A protein surface made of a strand flanked by loops and helices poses a mixed chemical problem. Its backbone groups need hydrogen-bond partners, its nonpolar side chains offer surface to bury, and its charged ones must be paired or left in water. The target here is the disease resistance R13L4/SHOC-2-like LRR domain-containing protein of Rubroshorea leprosula, possibly just one domain of it. All structures and statements about binding below come from computation, not from experiment.

Target sequence: MHLRYINFACSEKVERLPEALYNILNSENLSVTGCLNLKHLPESIGKLLNLRILVTNGCLALTHYPKNIRKLTSLRNVVGVIARADRNDDKEFSLADLGNLKHLRTVWMKVVGNSIDKDEAREAELRNVEELLIYLEGEAEEDDIKEALHPPPGIRFSFRDDYWLIPPGLR

Starting minibinder, 75 residues: HPINRELWFQIDVILPKGSEDGKRVKKAFKEYAEDNDNAEFWADEDDEDTYLTLKVYGDDIDSDEVVNVLIDALQ

The binder's first strand pairs with the target's backbone from R4 to S11, while its second helix lies against target P18, L21 and I24. Each round applies two swaps to the working design, the best so far, and is judged against it.

Round 1. What does F9W/I14N do to the binder's first strand?

Prediction: Binding is about the same, and the working design stays. The larger ring at binder position 9 trades target F8 and L17 for V14 and P18. N14 keeps the backbone pairing with target R4 and Y5, and although it stops packing against R4, it adds a hydrogen bond to the Y5 backbone. Gains and losses may cancel.

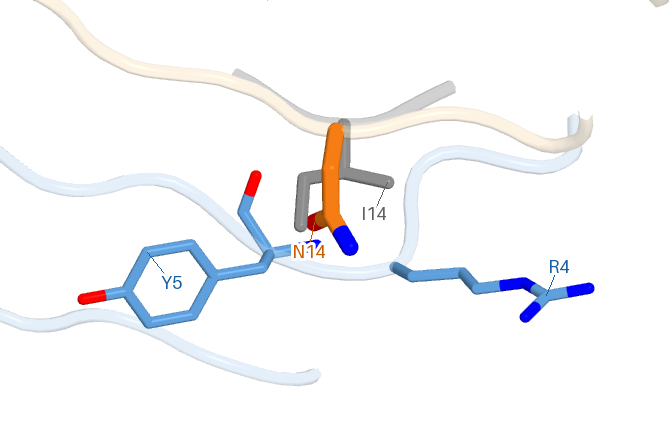
I14N beside target R4 and Y5, with the old side chain gray, the new one orange and target residues blue. Throughout, dashed lines are the polar contacts of just the one model drawn; the text goes by what most predictions agree on, which may be fewer bonds.

Round 2. How does V67T/Q75F, in the second helix and at the chain's end, fare?

Prediction: Predicted affinity falls. Binder V67 rests on target P18 and L21, whereas T67 reaches only P18. F75 finds target M1 and N23, where glutamine had no lasting contact. A hydroxyl in a nonpolar patch is a plausible cost, though the swaps are not tested separately.

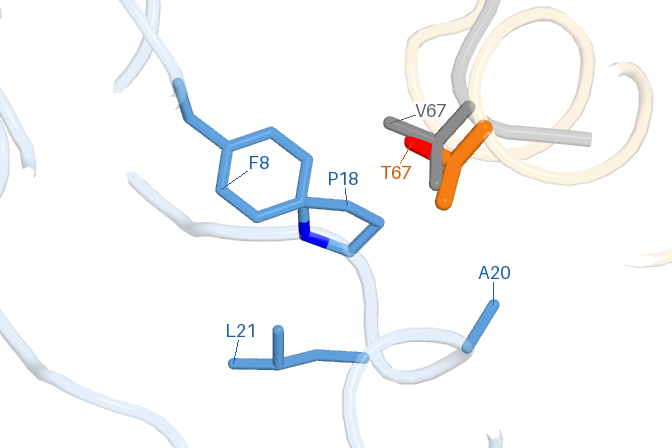
V67T with target F8, P18, A20 and L21.

Round 3. What follows from E6Q/I11Y?

Prediction: The pair is computed to be unfavorable. In the binder's loop, Q6 gains a backbone hydrogen bond to target S11, which E6 only grazed. Y11 lies against target F8, just as isoleucine did. The bulkier, more polar ring may fit less well, but the contacts show no clear cause.

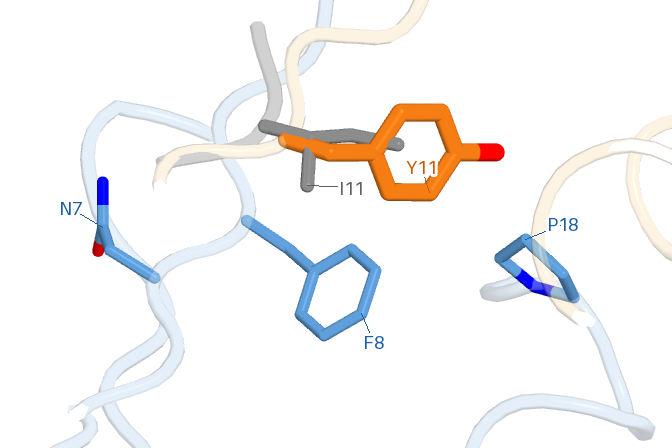
I11Y near target N7, F8 and P18.

Round 4. What happens when D12T/D64R replaces two of the binder's acids?

Prediction: Predicted binding is weaker. Binder D12 packs against target N7 and hydrogen-bonds to it through the side chain, while T12 retains only the backbone pairing. In the second helix, R64 largely loses the contact D64 made with target P18. Either loss could matter.

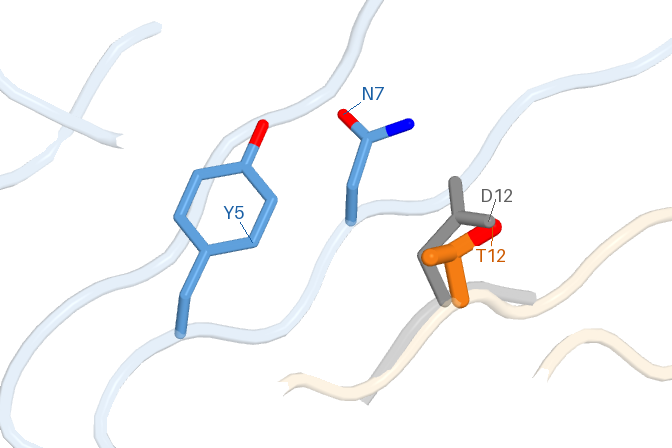
D12T opposite target Y5 and N7.

Round 5. How does the strand respond to I11H/I14E?

Prediction: Predicted affinity drops. Binder H11 still meets target F8, and E14 keeps its backbone bonds and its contact with target Y5. However, E14 no longer packs against target R4 and forms no salt bridge with it. Both swaps exchange a branched hydrocarbon for a polar group, which probably costs more to shield from water.

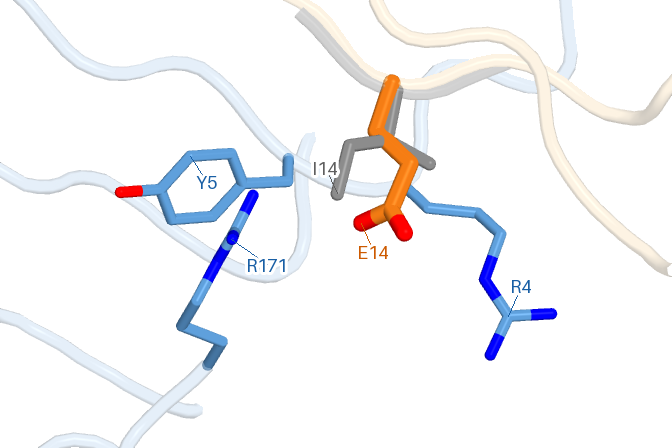
I14E among target R4, Y5 and R171.

Round 6. What is the effect of E6D/D64H?

Prediction: Computed binding hardly changes, so neither swap is kept. Binder position 6 only brushes target S11 with either acid. H64 takes over the aspartate's contact with target P18, suggesting that a negative charge is not essential there.

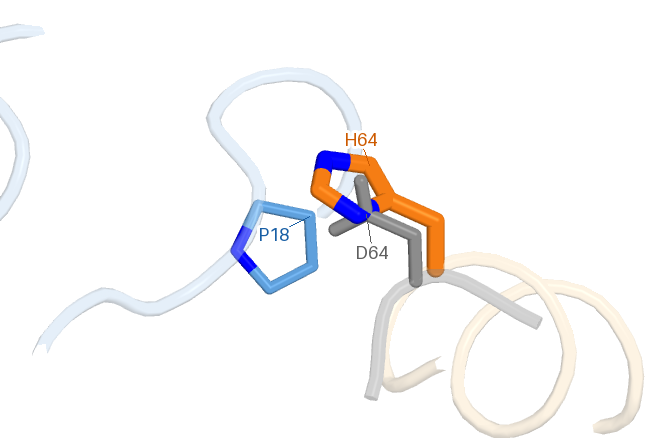
D64H next to target P18.

Round 7. What comes of Q10W/D12L in the middle of the strand?

Prediction: These swaps are computed to be unfavorable. Binder W10 makes the same contacts with target A9 as glutamine, despite its size. L12 packs against target Y5 and N7 but cannot make the aspartate's side-chain hydrogen bond to N7. That bond also disappears in round 4, which hints that a polar partner suits this asparagine better than added hydrocarbon.

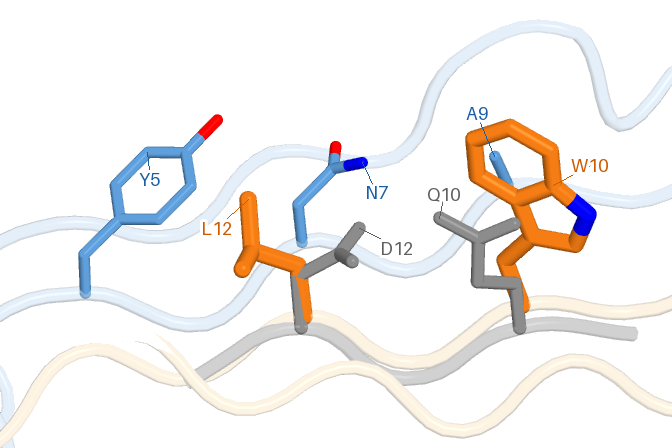
D12L and Q10W facing target Y5, N7 and A9.

Round 8. Where does W8Y/D21S leave the design?

Prediction: Predicted affinity is essentially level, and the working design is unchanged. Binder Y8 reproduces the tryptophan's packing on target A9, C10 and S11, along with its hydrogen bonds to S11, so one ring seems enough. In the first helix, S21 all but loses target M1, with no evident net penalty.

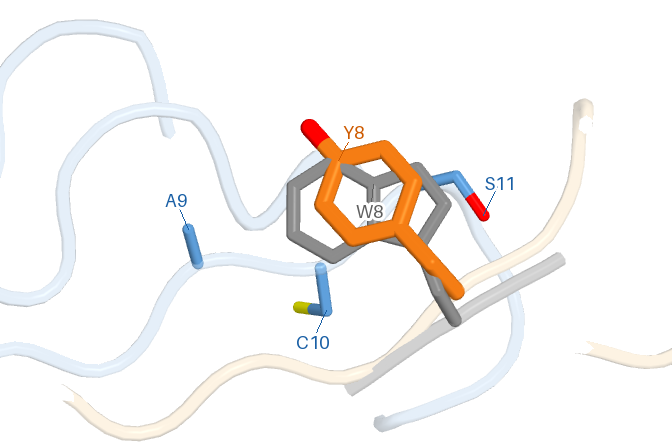
W8Y alongside target A9, C10 and S11.

Round 9. What does exchanging an amide and an acid in Q10E/D59N do?

Prediction: Predicted binding is stronger, and both swaps enter the working design. Binder E10 keeps the backbone bond to target A9 but stops packing against it. N59, in a loop, just reaches target K13, where aspartate had no steady contact. Nearby, binder W8 shifts from target A9 and C10 to K13 and V14, binder F9 gains target C10, and binder L7 leaves K13. This repacking might help, but it also occurs in the unfavorable round 2, so the contacts leave the gain unexplained.

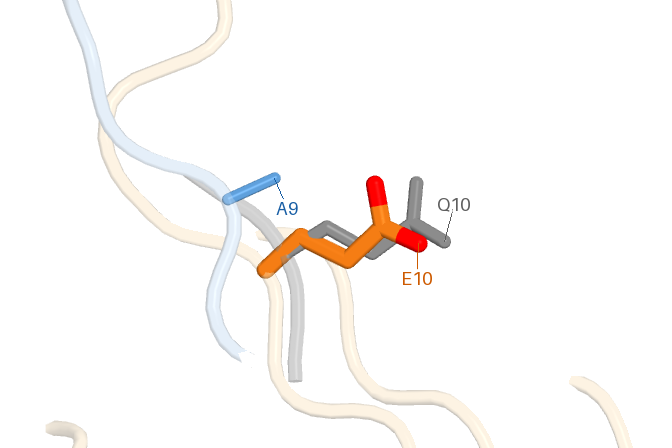
Q10E across from target A9.

Round 10. How does V13Y/I14D affect the far end of the strand?

Prediction: Predicted affinity falls. Binder Y13 touches target I6, as valine did. D14 forms a salt bridge with target R171 but loses both its packing and its backbone bond with target R4. Binder D21 gains a salt bridge to R4 as binder D49 loses one, and the binder's L15 and D21 leave target L3 and M1, respectively. The new charge pairs apparently do not repay this disruption.

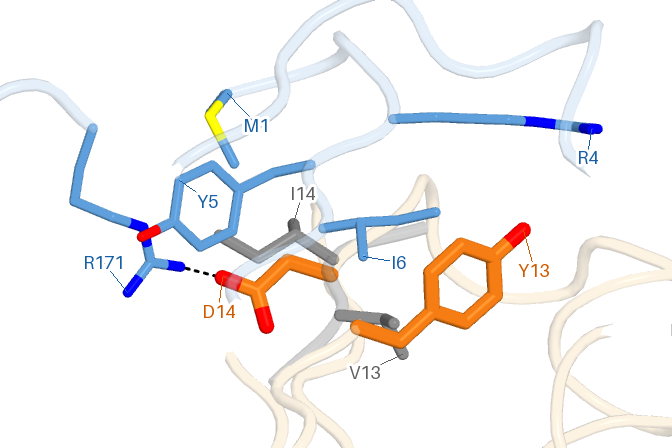
I14D and V13Y with target M1, R4, Y5, I6 and R171.

Round 11. What does D64N/L74I do in the second helix?

Prediction: Modelled binding weakens. Binder N64 keeps target P18, adds packing on A20, and hydrogen-bonds to the backbone of E19 and A20. I74 contacts target M1 where leucine contacted L3, and binder W8 loses target K13. The contacts do not settle the cause, but extra hydrogen bonds are no guarantee, since they must replace bonds to water.

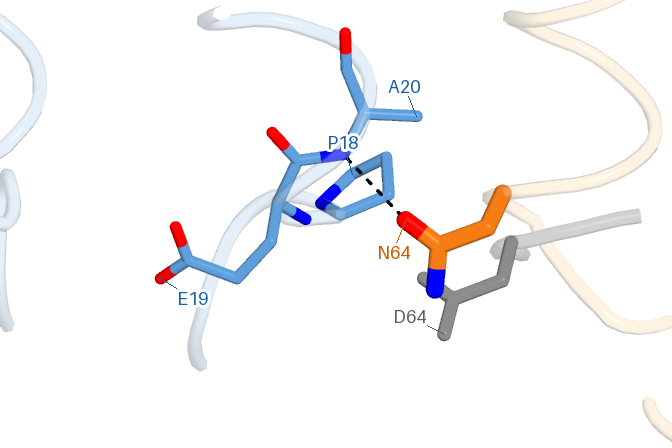
D64N by target P18, E19 and A20.

Round 12. How does F9Y/D64A compare?

Prediction: The combination is computed to be unfavorable. Binder Y9 holds target C10 and L17 and exchanges target F8 for V14. A64 is left with scarcely any contact with target P18. That loss also accompanies the decline in round 4, making it a reasonable suspect.

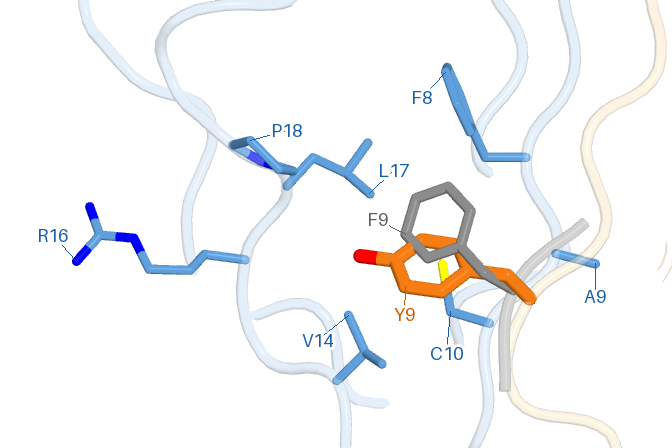
F9Y amid target F8, A9, C10, V14, R16, L17 and P18.

Round 13. And what of W8F/F9Y?

Prediction: Predicted affinity rises, and both swaps join the working design. Binder F8 keeps the backbone bond to target S11 and the packing on S11 and V14, giving up K13. Binder Y9 now covers target F8, C10, V14 and L17, adding V14 without sacrificing F8 as it does in round 12. Binder N59 gains a backbone hydrogen bond to target K13, and binder V13 reaches target L3. The smaller ring may let its neighbor settle, but neither swap can be credited alone.

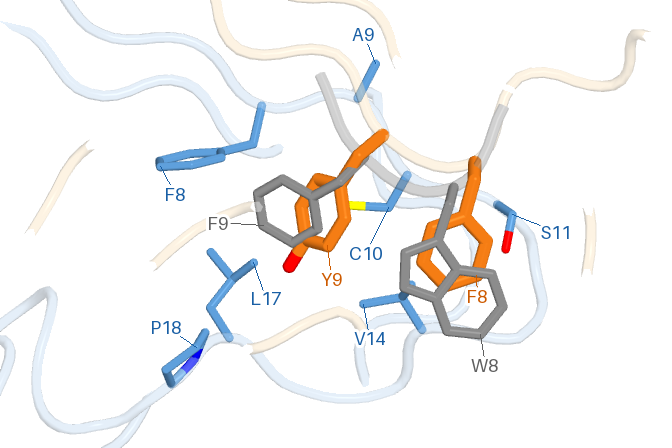
F9Y and W8F with target F8, A9, C10, S11, V14, L17 and P18.

Round 14. What results from V13W/D49Y?

Prediction: Predicted binding is much weaker. Binder W13 keeps target I6 but loses L3. On the binder's third strand, Y49 gives up the aspartate's salt bridge and packing with target R4 and only skims L3. Binder I14 loses its packing on R4 too. As in round 10, a large ring at position 13 coincides with loss of the D49 salt bridge, so crowding and lost charge pairing cannot be told apart.

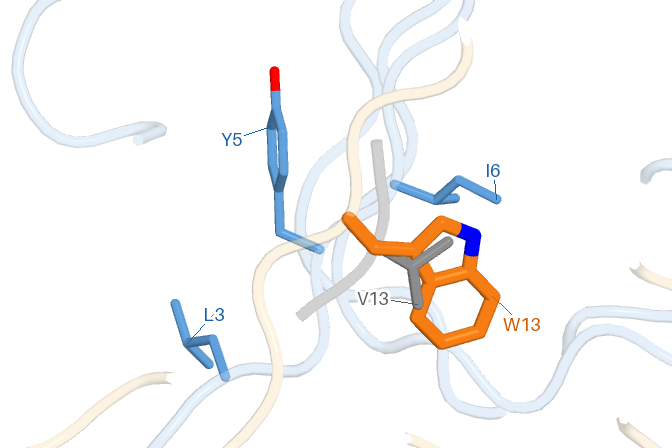
V13W beside target L3, Y5 and I6.

Round 15. How do the two tryptophans of I11W/V67W fare?

Prediction: Predicted affinity falls sharply. Binder W11 still contacts target F8, while W67 adds target F8 and L17 to the valine's P18 and L21. Meanwhile, binder Y9 loses L17. The rings probably compete for a space that the smaller side chains already fill well.

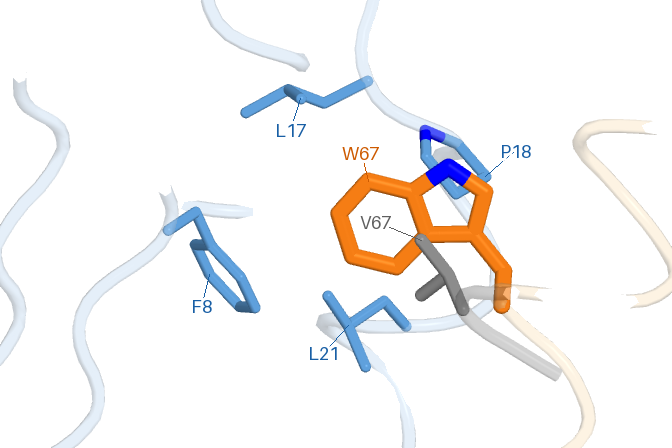
W67, introduced by V67W, with target F8, L17, P18 and L21.

Round 16. What does V13M/I14N bring?

Prediction: Computed affinity stays about level, and the working design stands. Binder M13 preserves contact with both target L3 and I6, perhaps because its flexible chain adapts where a ring cannot. N14 loses the packing on target R4 and Y5 but keeps the backbone bonds to both. Together with round 1, this suggests that position 14 need not be hydrophobic.

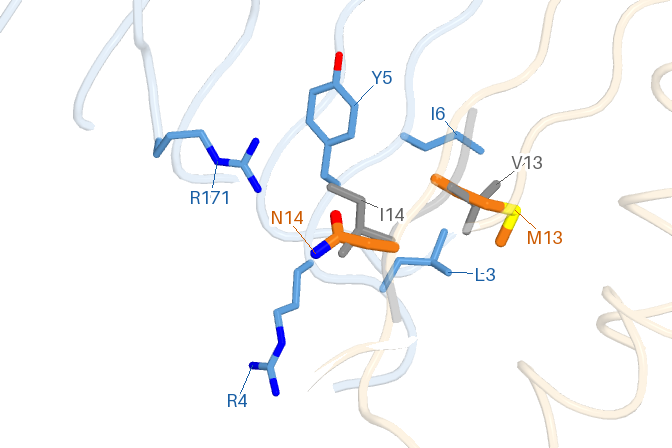
I14N and V13M near target L3, R4, Y5, I6 and R171.

Round 17. What is the outcome of F8M/Y9F?

Prediction: Predicted binding is weaker. Binder M8 keeps the backbone bond to target S11 but trades packing on S11 and V14 for A9. Binder F9 touches the same residues as tyrosine. This points tentatively to the missing ring at position 8, although the lost hydroxyl could also count.

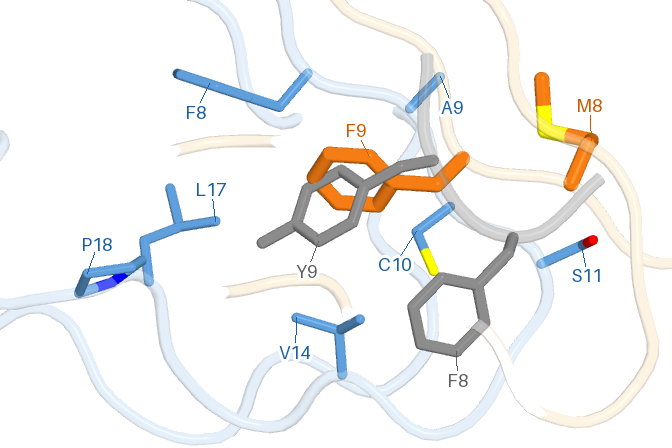
Y9F and F8M with target F8, A9, C10, S11, V14, L17 and P18.

The best design overall is that of round 13, which carries W8F/F9Y/Q10E/D59N. Its predicted binding is far stronger than that of the start, and its interface is modelled with confidence.

Final sequence: HPINRELFYEIDVILPKGSEDGKRVKKAFKEYAEDNDNAEFWADEDDEDTYLTLKVYGNDIDSDEVVNVLIDALQ

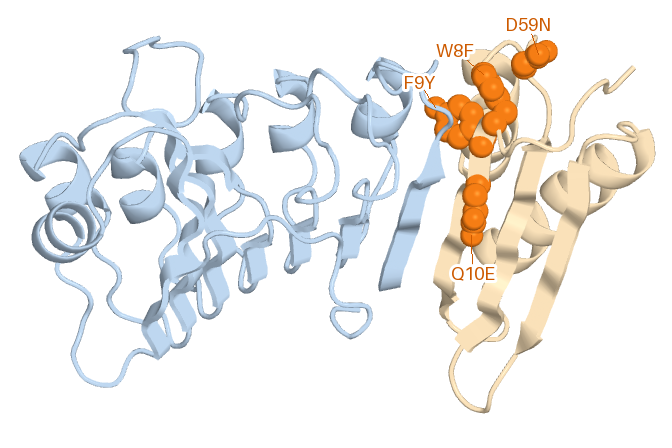
The whole final complex, with the target pale blue, the binder pale orange and side chains that differ from the start as orange spheres.

Because the swaps come in pairs, what this target wants at any one position remains an inference. The predictions favor a binder strand whose positions 8, 10, 12 and 14 pair with the backbone of target S11, A9, N7, Y5 and R4. They favor aromatic rings at binder positions 8 and 9, best as phenylalanine followed by tyrosine, along with E10 and a loop asparagine at 59 near target K13. They also favor keeping binder D12 to hydrogen-bond with target N7, and binder D49 to pair with target R4.

The nonpolar contacts appear best served by moderate side chains: binder I11 on target F8, valine or methionine at 13 on target L3 and I6, and binder V67, I71 and L74 across target P18, L21, I24 and M1. Binder position 14 appears to accept isoleucine or asparagine, and position 64 aspartate or histidine against target P18. The predictions argue against large rings at 11, 13 and 67, polar replacements at 11 and 67, acids at 14, and any swap that breaks the pairing with target N7 or R4.